Client: The target is mobilization protein MobC from Enterobacterales: MAARRFFTQMEVDDVKENLEKLPDLSSQRMTRRDVLEHLKETIVMLSREKGYSTEDIKSAMDAMNFNFSEKSIADIIRKEAGDKKRRTKKDKEGIV
The starting minibinder is: MSESEEERRRRELLRELERRFEEYKREVREILAGNPRLARQIDRNMDRAARRFVRRGPRRFEGFLEIAAVLIDILRALS

Predicted starting complex, target first:
Amino acid sequence: MAARRFFTQMEVDDVKENLEKLPDLSSQRMTRRDVLEHLKETIVMLSREKGYSTEDIKSAMDAMNFNFSEKSIADIIRKEAGDKKRRTKKDKEGIV
Amino acid sequence: MSESEEERRRRELLRELERRFEEYKREVREILAGNPRLARQIDRNMDRAARRFVRRGPRRFEGFLEIAAVLIDILRALS
């Protein structure tokens, strides 16, 4: 029962460290599903935090023969911004 | 004319980004060693894209490398 919770914190820290050292990706620790989830998170991060347009993201992906449509990329960004978060992005934090 | 510190930092950043770009191209070649036609196509496309992003500035080039790193991980998982 407690073993599952014991591992989650170390897994999070390990992922963060690996992301900082992405110049050499020879180890194959991630499943196919985990890799697709990682791509989604990176697309959203580039769009929301660094202000990349959908066109820029598509251009970079096309260079490596990942031919996703602009619609698919936009859908990924919209899905992660989903329910409530898109409201926050639009309004800016103008709270009293 | 003395070179500004900002220009020197910019040159050093671009050199570092170029080194990482060459490492990523090498990784792609290793992953796709069994498909050399595809590896050459991607190498050529990466060169073309990198030139476009470099012209827009080091931040754009850095962003391209961040996406490329993730895509390399995907290529490894798929191959």
């Amino acid at each position: 029962m407690a073993a599952r919770r014991f591992f989650t914190q170390m897994e999070v820290d390990d992922v963060k460290e690996n992301l900082e050292k992405l110049p050499d990706l020879s180890s194959q620790r991630m499943t196919r599903r985990d890799v697709l989830e990682h791509l989604k998170e990176t697309i959203v991060m580039l769009s929301r935090e660094k202000g990349y347009s959908t066109e820029d993201i598509k251009s970079a992906m096309d260079a490596m023969n990942f031919n996703f449509s602009e619609k698919s990329i936009a859908d990924i960004i919209r899905k992660e911004a989903g329910d409530k978060k898109r409201r926050t992005k639009k309004d800016k934090e103008g709270i009293v | 004319m003395s070179e500004s510190e900002e220009e020197r930092r910019r040159r050093e950043l671009l050199r570092e980004l170029e080194r990482r770009f060459e490492e990523y191209k090498r990784e792609v070649r290793e992953i796709l060693a069994g498909n050399p036609r595809l590896a050459r196509q991607i190498d050529r496309n990466m060169d073309r894209a990198a030139r476009r992003f470099v012209r827009r500035g080091p931040r754009r080039f850095e962003g391209f490398l961040e996406i490329a790193a993730v895509l390399i991980d995907i290529l490894r998982a798929l191959s």
Where do they meet?

Consultant: On a mostly helical surface, where the target's Leu39, Leu46, Ala60, Met61, Met64 and Phe66 offer hydrophobic contacts, and Lys50, Tyr52 and Asp56 offer polar ones. The binder covers it with its second and third helices. Every structure, gain, loss and neutral effect here is computed, not measured.

Client: Does mutating the binder's tyrosine 24 to glutamate weaken the interaction?

Consultant: No, the predicted interaction is essentially unaffected. Neither side chain at this first-helix position has a lasting target contact. The starting design remains the template, the best so far, on which the next mutation is made.

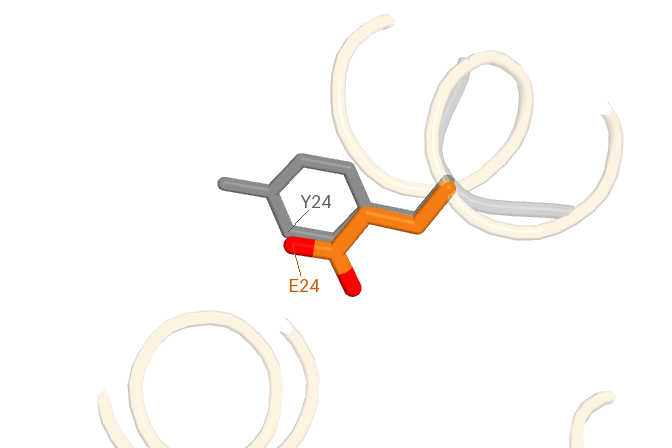
Tyrosine 24 to glutamate, old side chain gray and new orange, with no target residue (blue in close-ups) near enough to draw. Here and below, any dashes link polar atoms that lie close in one sampled model; some don't hold up in repeat predictions, and the text doesn't count them.

Client: If the leucine 78 to histidine variant were made, would it lose grip?

Consultant: No, its modelled grip stays about the same. At the third helix's end, Leu78 grazes the target's Arg32; in a shifted pose, histidine merely grazes Leu25 instead. The template stays.

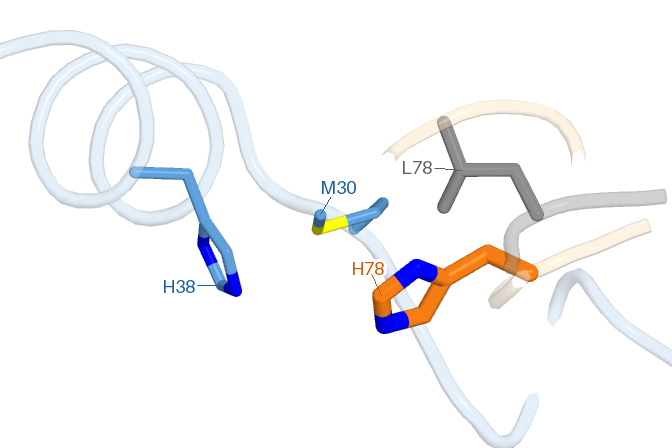
Leucine 78 to histidine, with target Met30 and His38.

Client: If we mutated isoleucine 67 to leucine, should we expect improvement?

Consultant: Yes, a large improvement is expected, and this design becomes the template. On the third helix, Ile67 rests against target Leu46, Ile57 and Ala60; leucine trades Ile57 for Thr42 and Met61. Branching farther from the backbone may suit this hydrophobic patch better. The binder also shifts, losing some contacts while its Arg52 and Arg60 gain hydrogen bonds to the target's Ser59 and Lys50 backbone, respectively.

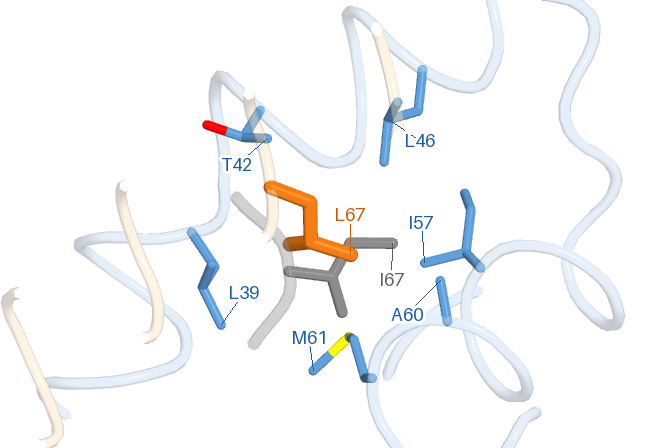
Isoleucine 67 to leucine, with target Thr42, Leu46, Ile57, Ala60 and Met61.

Client: Could methionine 46 to tyrosine boost binding?

Consultant: No, predicted binding falls sharply, so methionine stays. From the second helix it lies against target Met64. Tyrosine adds target Ala63, but the pose moves, suggesting that a rigid ring fits less easily than a flexible chain.

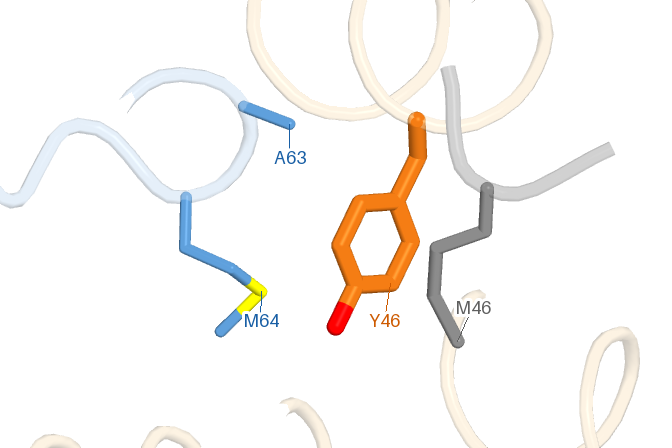
Methionine 46 to tyrosine, with target Ala63 and Met64.

Client: Say what leucine 67 to valine does to the interaction.

Consultant: It greatly loosens the modelled interaction. Valine keeps target Leu46 and Ala60 but loses Thr42 and Met61, the two that leucine gains over isoleucine. It is probably too short, and leucine stays.

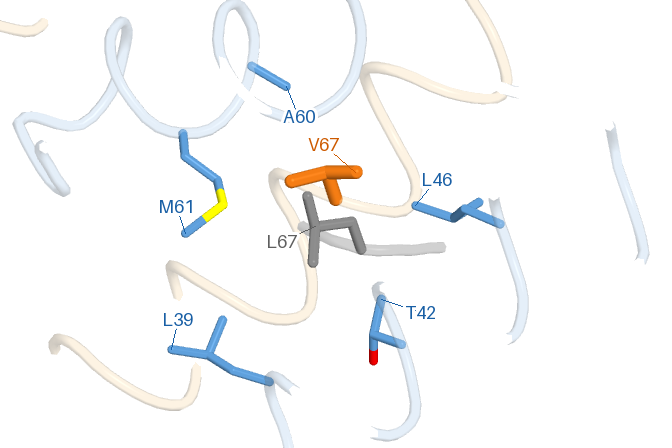
Leucine 67 to valine, with target Thr42, Leu46, Ala60 and Met61.

Client: What is the expected outcome of glycine 63 to tyrosine?

Consultant: Much diminished binding is expected, so glycine stays. This third-helix position skims target Leu46, Lys50 and Tyr52. Tyrosine presses against all three, but the binder shifts and its Glu62 loses a salt bridge to target Lys50. The ring may wedge the surfaces apart.

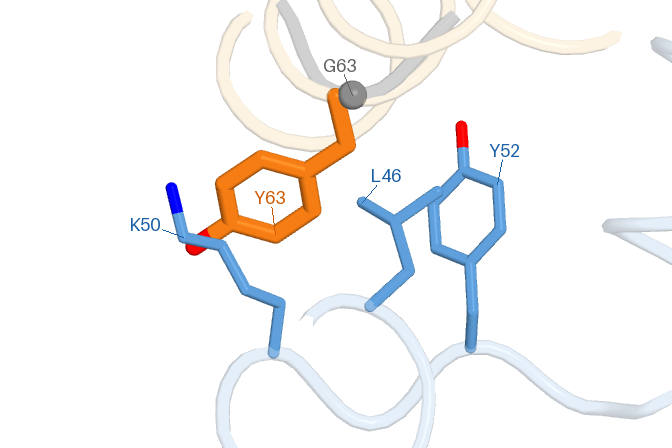
Glycine 63 to tyrosine, with target Leu46, Lys50 and Tyr52.

Client: Does leucine 78 to phenylalanine weaken the interaction?

Consultant: No, the computed interaction hardly changes. In this template Leu78 has no consistent partner. Phenylalanine reaches target Met30 as the pose shifts, without evident benefit, and is not kept.

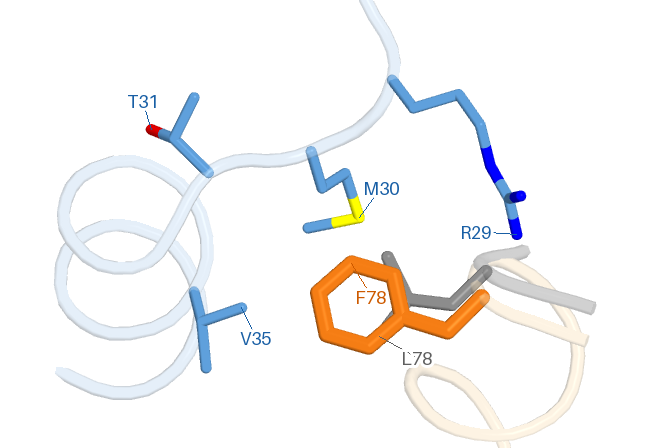
Leucine 78 to phenylalanine, with target Arg29, Met30, Thr31 and Val35.

Client: Would an arginine 59 to glutamate variant lose grip?

Consultant: No, its predicted grip holds level. Arg59, on the third helix, sits near the target's likewise positive Lys50. Glutamate should remove that repulsion, but it only brushes the lysine. The template stays.

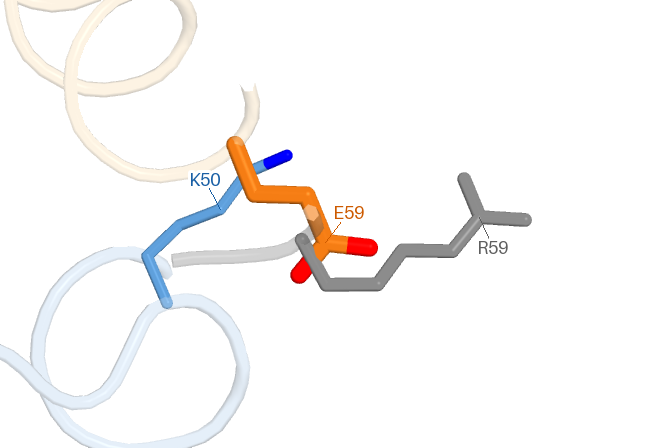
Arginine 59 to glutamate, with target Lys50.

Client: If we introduced alanine 77 to methionine, should the binder improve?

Consultant: Yes, improvement is expected, making this the new template. Ala77, late in the third helix, has no stable contact. Methionine settles against target Met30 and makes a backbone hydrogen bond to target Gln28, plausibly helping by extending the interface.

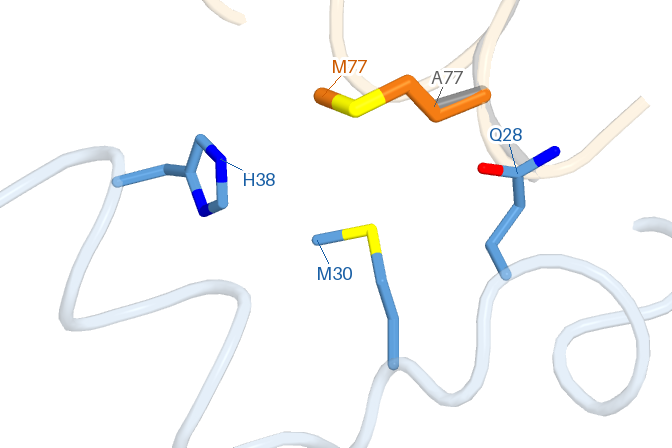
Alanine 77 to methionine, with target Gln28, Met30 and His38.

Client: Could isoleucine 42 to tyrosine boost binding?

Consultant: No, predicted binding stays level, and isoleucine remains. Both side chains reach from the second helix to target Met64 and Asn65. Tyrosine adds a hydrogen bond to that methionine's backbone, with no apparent net gain.

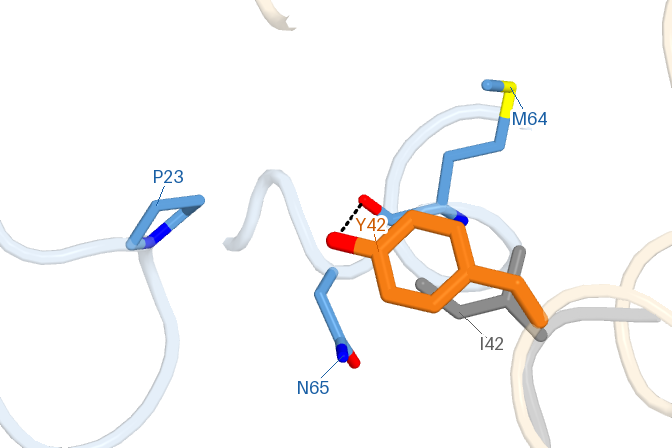
Isoleucine 42 to tyrosine, with target Pro23, Met64 and Asn65.

Client: Say what arginine 59 to glutamate does on this newer template.

Consultant: Nothing notable; the modelled interaction holds. Arginine lightly touches target Glu49 and Lys50, glutamate only Lys50, while binder Glu66 loses its salt bridge to that lysine. Arginine stays.

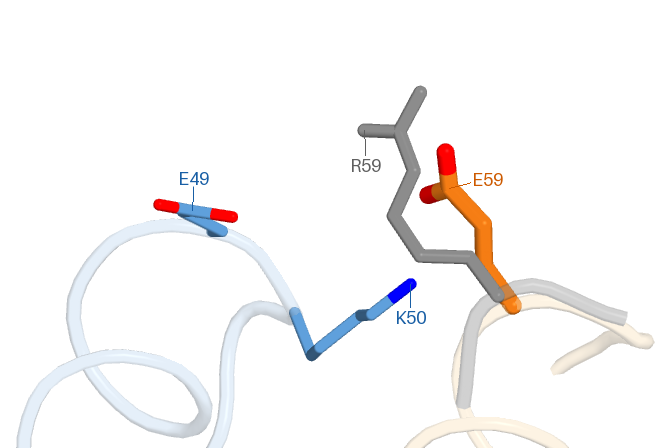
Arginine 59 to glutamate, with target Glu49 and Lys50.

Client: What is the expected outcome of phenylalanine 64 to isoleucine?

Consultant: Far weaker binding is predicted, so phenylalanine stays. On the third helix, it meets target Ala60 and makes a backbone hydrogen bond to target Tyr52. Isoleucine touches both without that bond, and binder Arg60 and Glu62 lose their links to target Lys50. The ring may keep the binder seated against this loop.

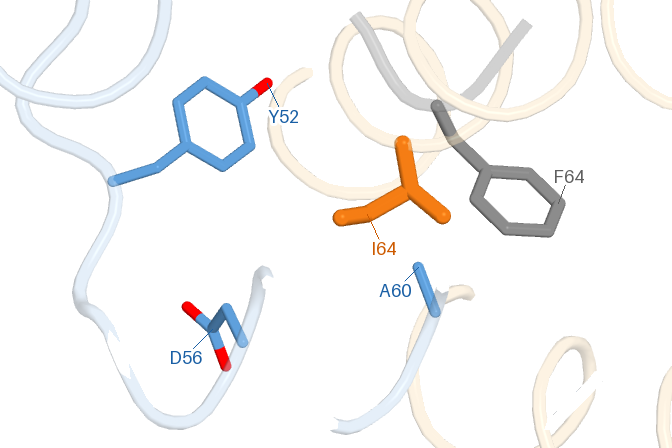
Phenylalanine 64 to isoleucine, with target Tyr52, Asp56 and Ala60.

Client: Does glycine 63 to alanine weaken the interaction?

Consultant: Yes, it greatly weakens the predicted interaction. Alanine presses on target Tyr52, which glycine only skims, and binder Arg60 loses its hydrogen bonds to the target backbone at Lys50 and Gly51. Even a methyl group seems too bulky, so glycine stays.

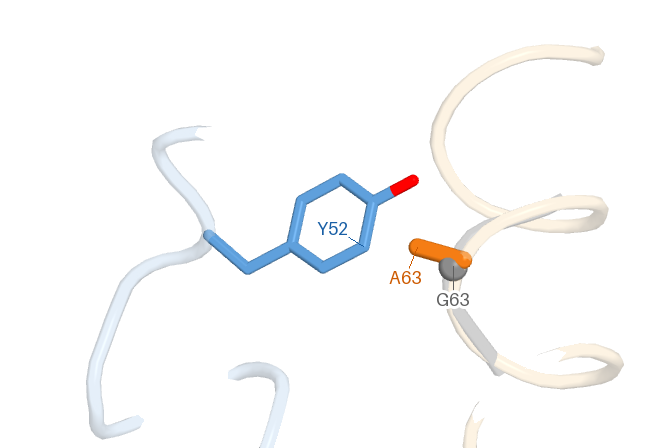
Glycine 63 to alanine, with target Tyr52.

Client: Would a leucine 78 to threonine variant lose grip?

Consultant: No, its computed grip is about the same. Leu78 now lies against target Pro23, Leu25 and Met30. Threonine keeps only Met30, so the other two contacts appear dispensable. The template stays.

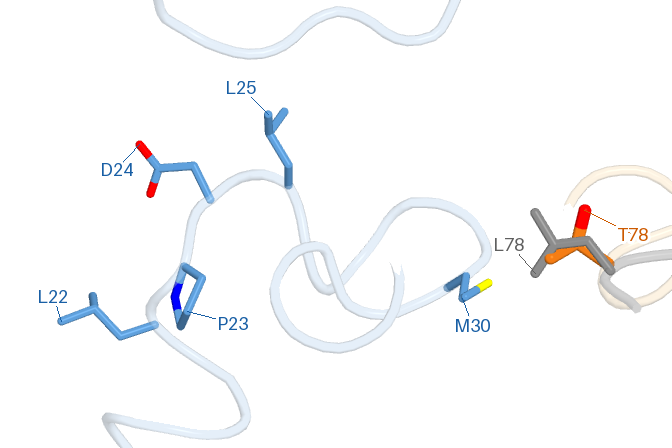
Leucine 78 to threonine, with target Pro23, Leu25 and Met30.

Client: If we mutated glutamate 12 to arginine, should we expect improvement?

Consultant: No, expect no meaningful change. Neither residue engages the target from this first-helix position, and glutamate stays.

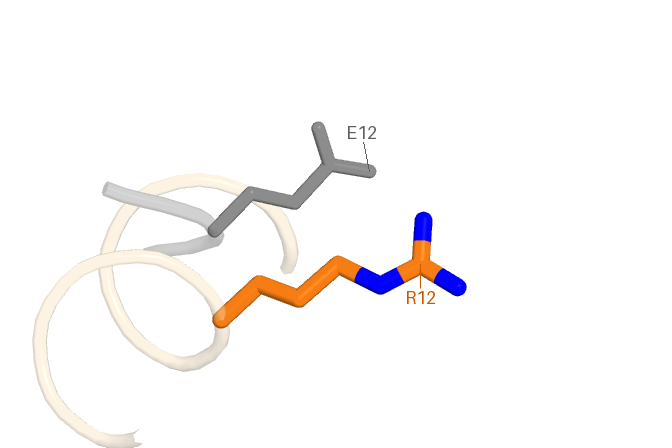
Glutamate 12 to arginine, with no target residue near enough to draw.

Client: Could leucine 71 to phenylalanine boost binding?

Consultant: No, modelled binding drops steeply. Leu71, on the third helix, nestles among target Leu39, Met64 and Phe66. Phenylalanine loses Leu39 and shifts the pose, separating binder Ile74 from target Leu39 and binder Leu75 from target Phe66. The ring is probably too large, and leucine stays.

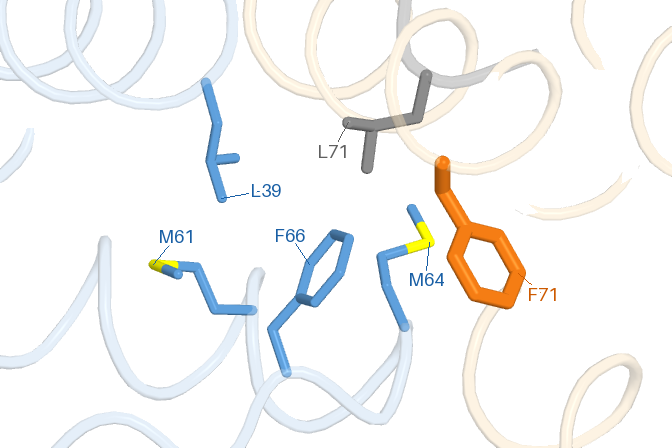
Leucine 71 to phenylalanine, with target Leu39, Met61, Met64 and Phe66.

Client: Say what isoleucine 42 to lysine does to the interaction.

Consultant: It loosens the predicted interaction severely, so isoleucine stays. Like tyrosine, lysine keeps target Met64 and Asn65 and adds a hydrogen bond to the Met64 backbone, so the contacts don't explain the loss. A charge beside that hydrophobic side chain may be costly.

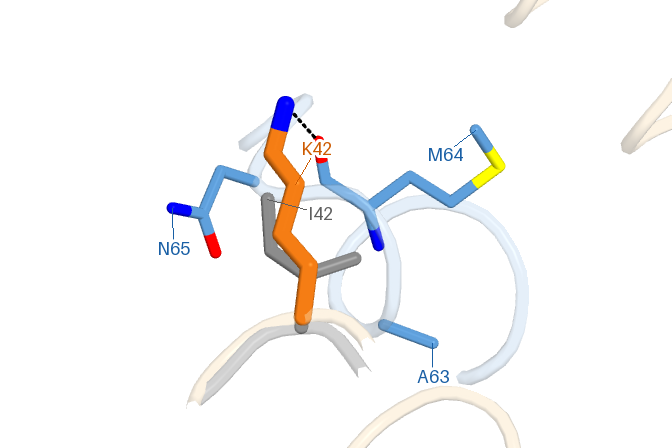
Isoleucine 42 to lysine, with target Ala63, Met64 and Asn65.

Client: Which design is best overall?

Consultant: The one carrying isoleucine 67 to leucine and alanine 77 to methionine, with a confidently modelled interface and far better predicted binding than the start: MSESEEERRRRELLRELERRFEEYKREVREILAGNPRLARQIDRNMDRAARRFVRRGPRRFEGFLELAAVLIDILRMLS

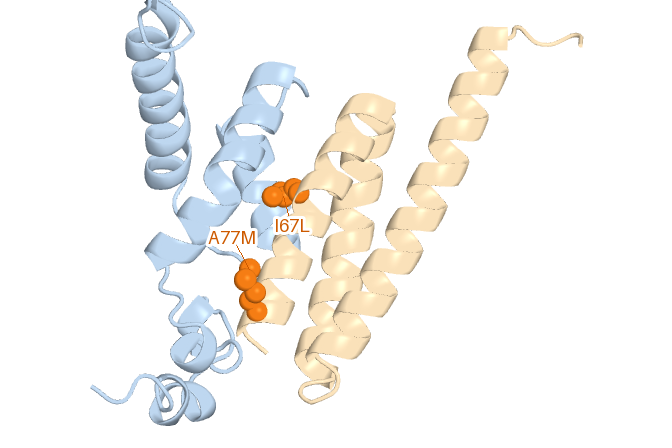
The final complex, target pale blue and binder pale orange, with the mutated Leu67 and Met77 side chains as orange spheres.

Client: What does this target want from a binder?

Consultant: The predictions favor closely fitted hydrophobic side chains on the binder's third helix: Leu67 reaching target Thr42 and Met61, Leu71 against target Leu39 and Phe66, aromatic Phe64 over target Ala60, and Met77 extending to target Met30. Glycine at binder position 63 appears to leave room for Arg60 and Glu62 to engage the target's Lys50 loop. On the second helix, they favor flexible Met46 and an uncharged residue at 42, either isoleucine or tyrosine.

They disfavor any added bulk at binder position 63, isoleucine at 64, isoleucine or valine at 67, tyrosine at 46, phenylalanine at 71 and lysine at 42. Positions 12, 24, 59 and 78 tolerate the mutations tried, with no predicted gain.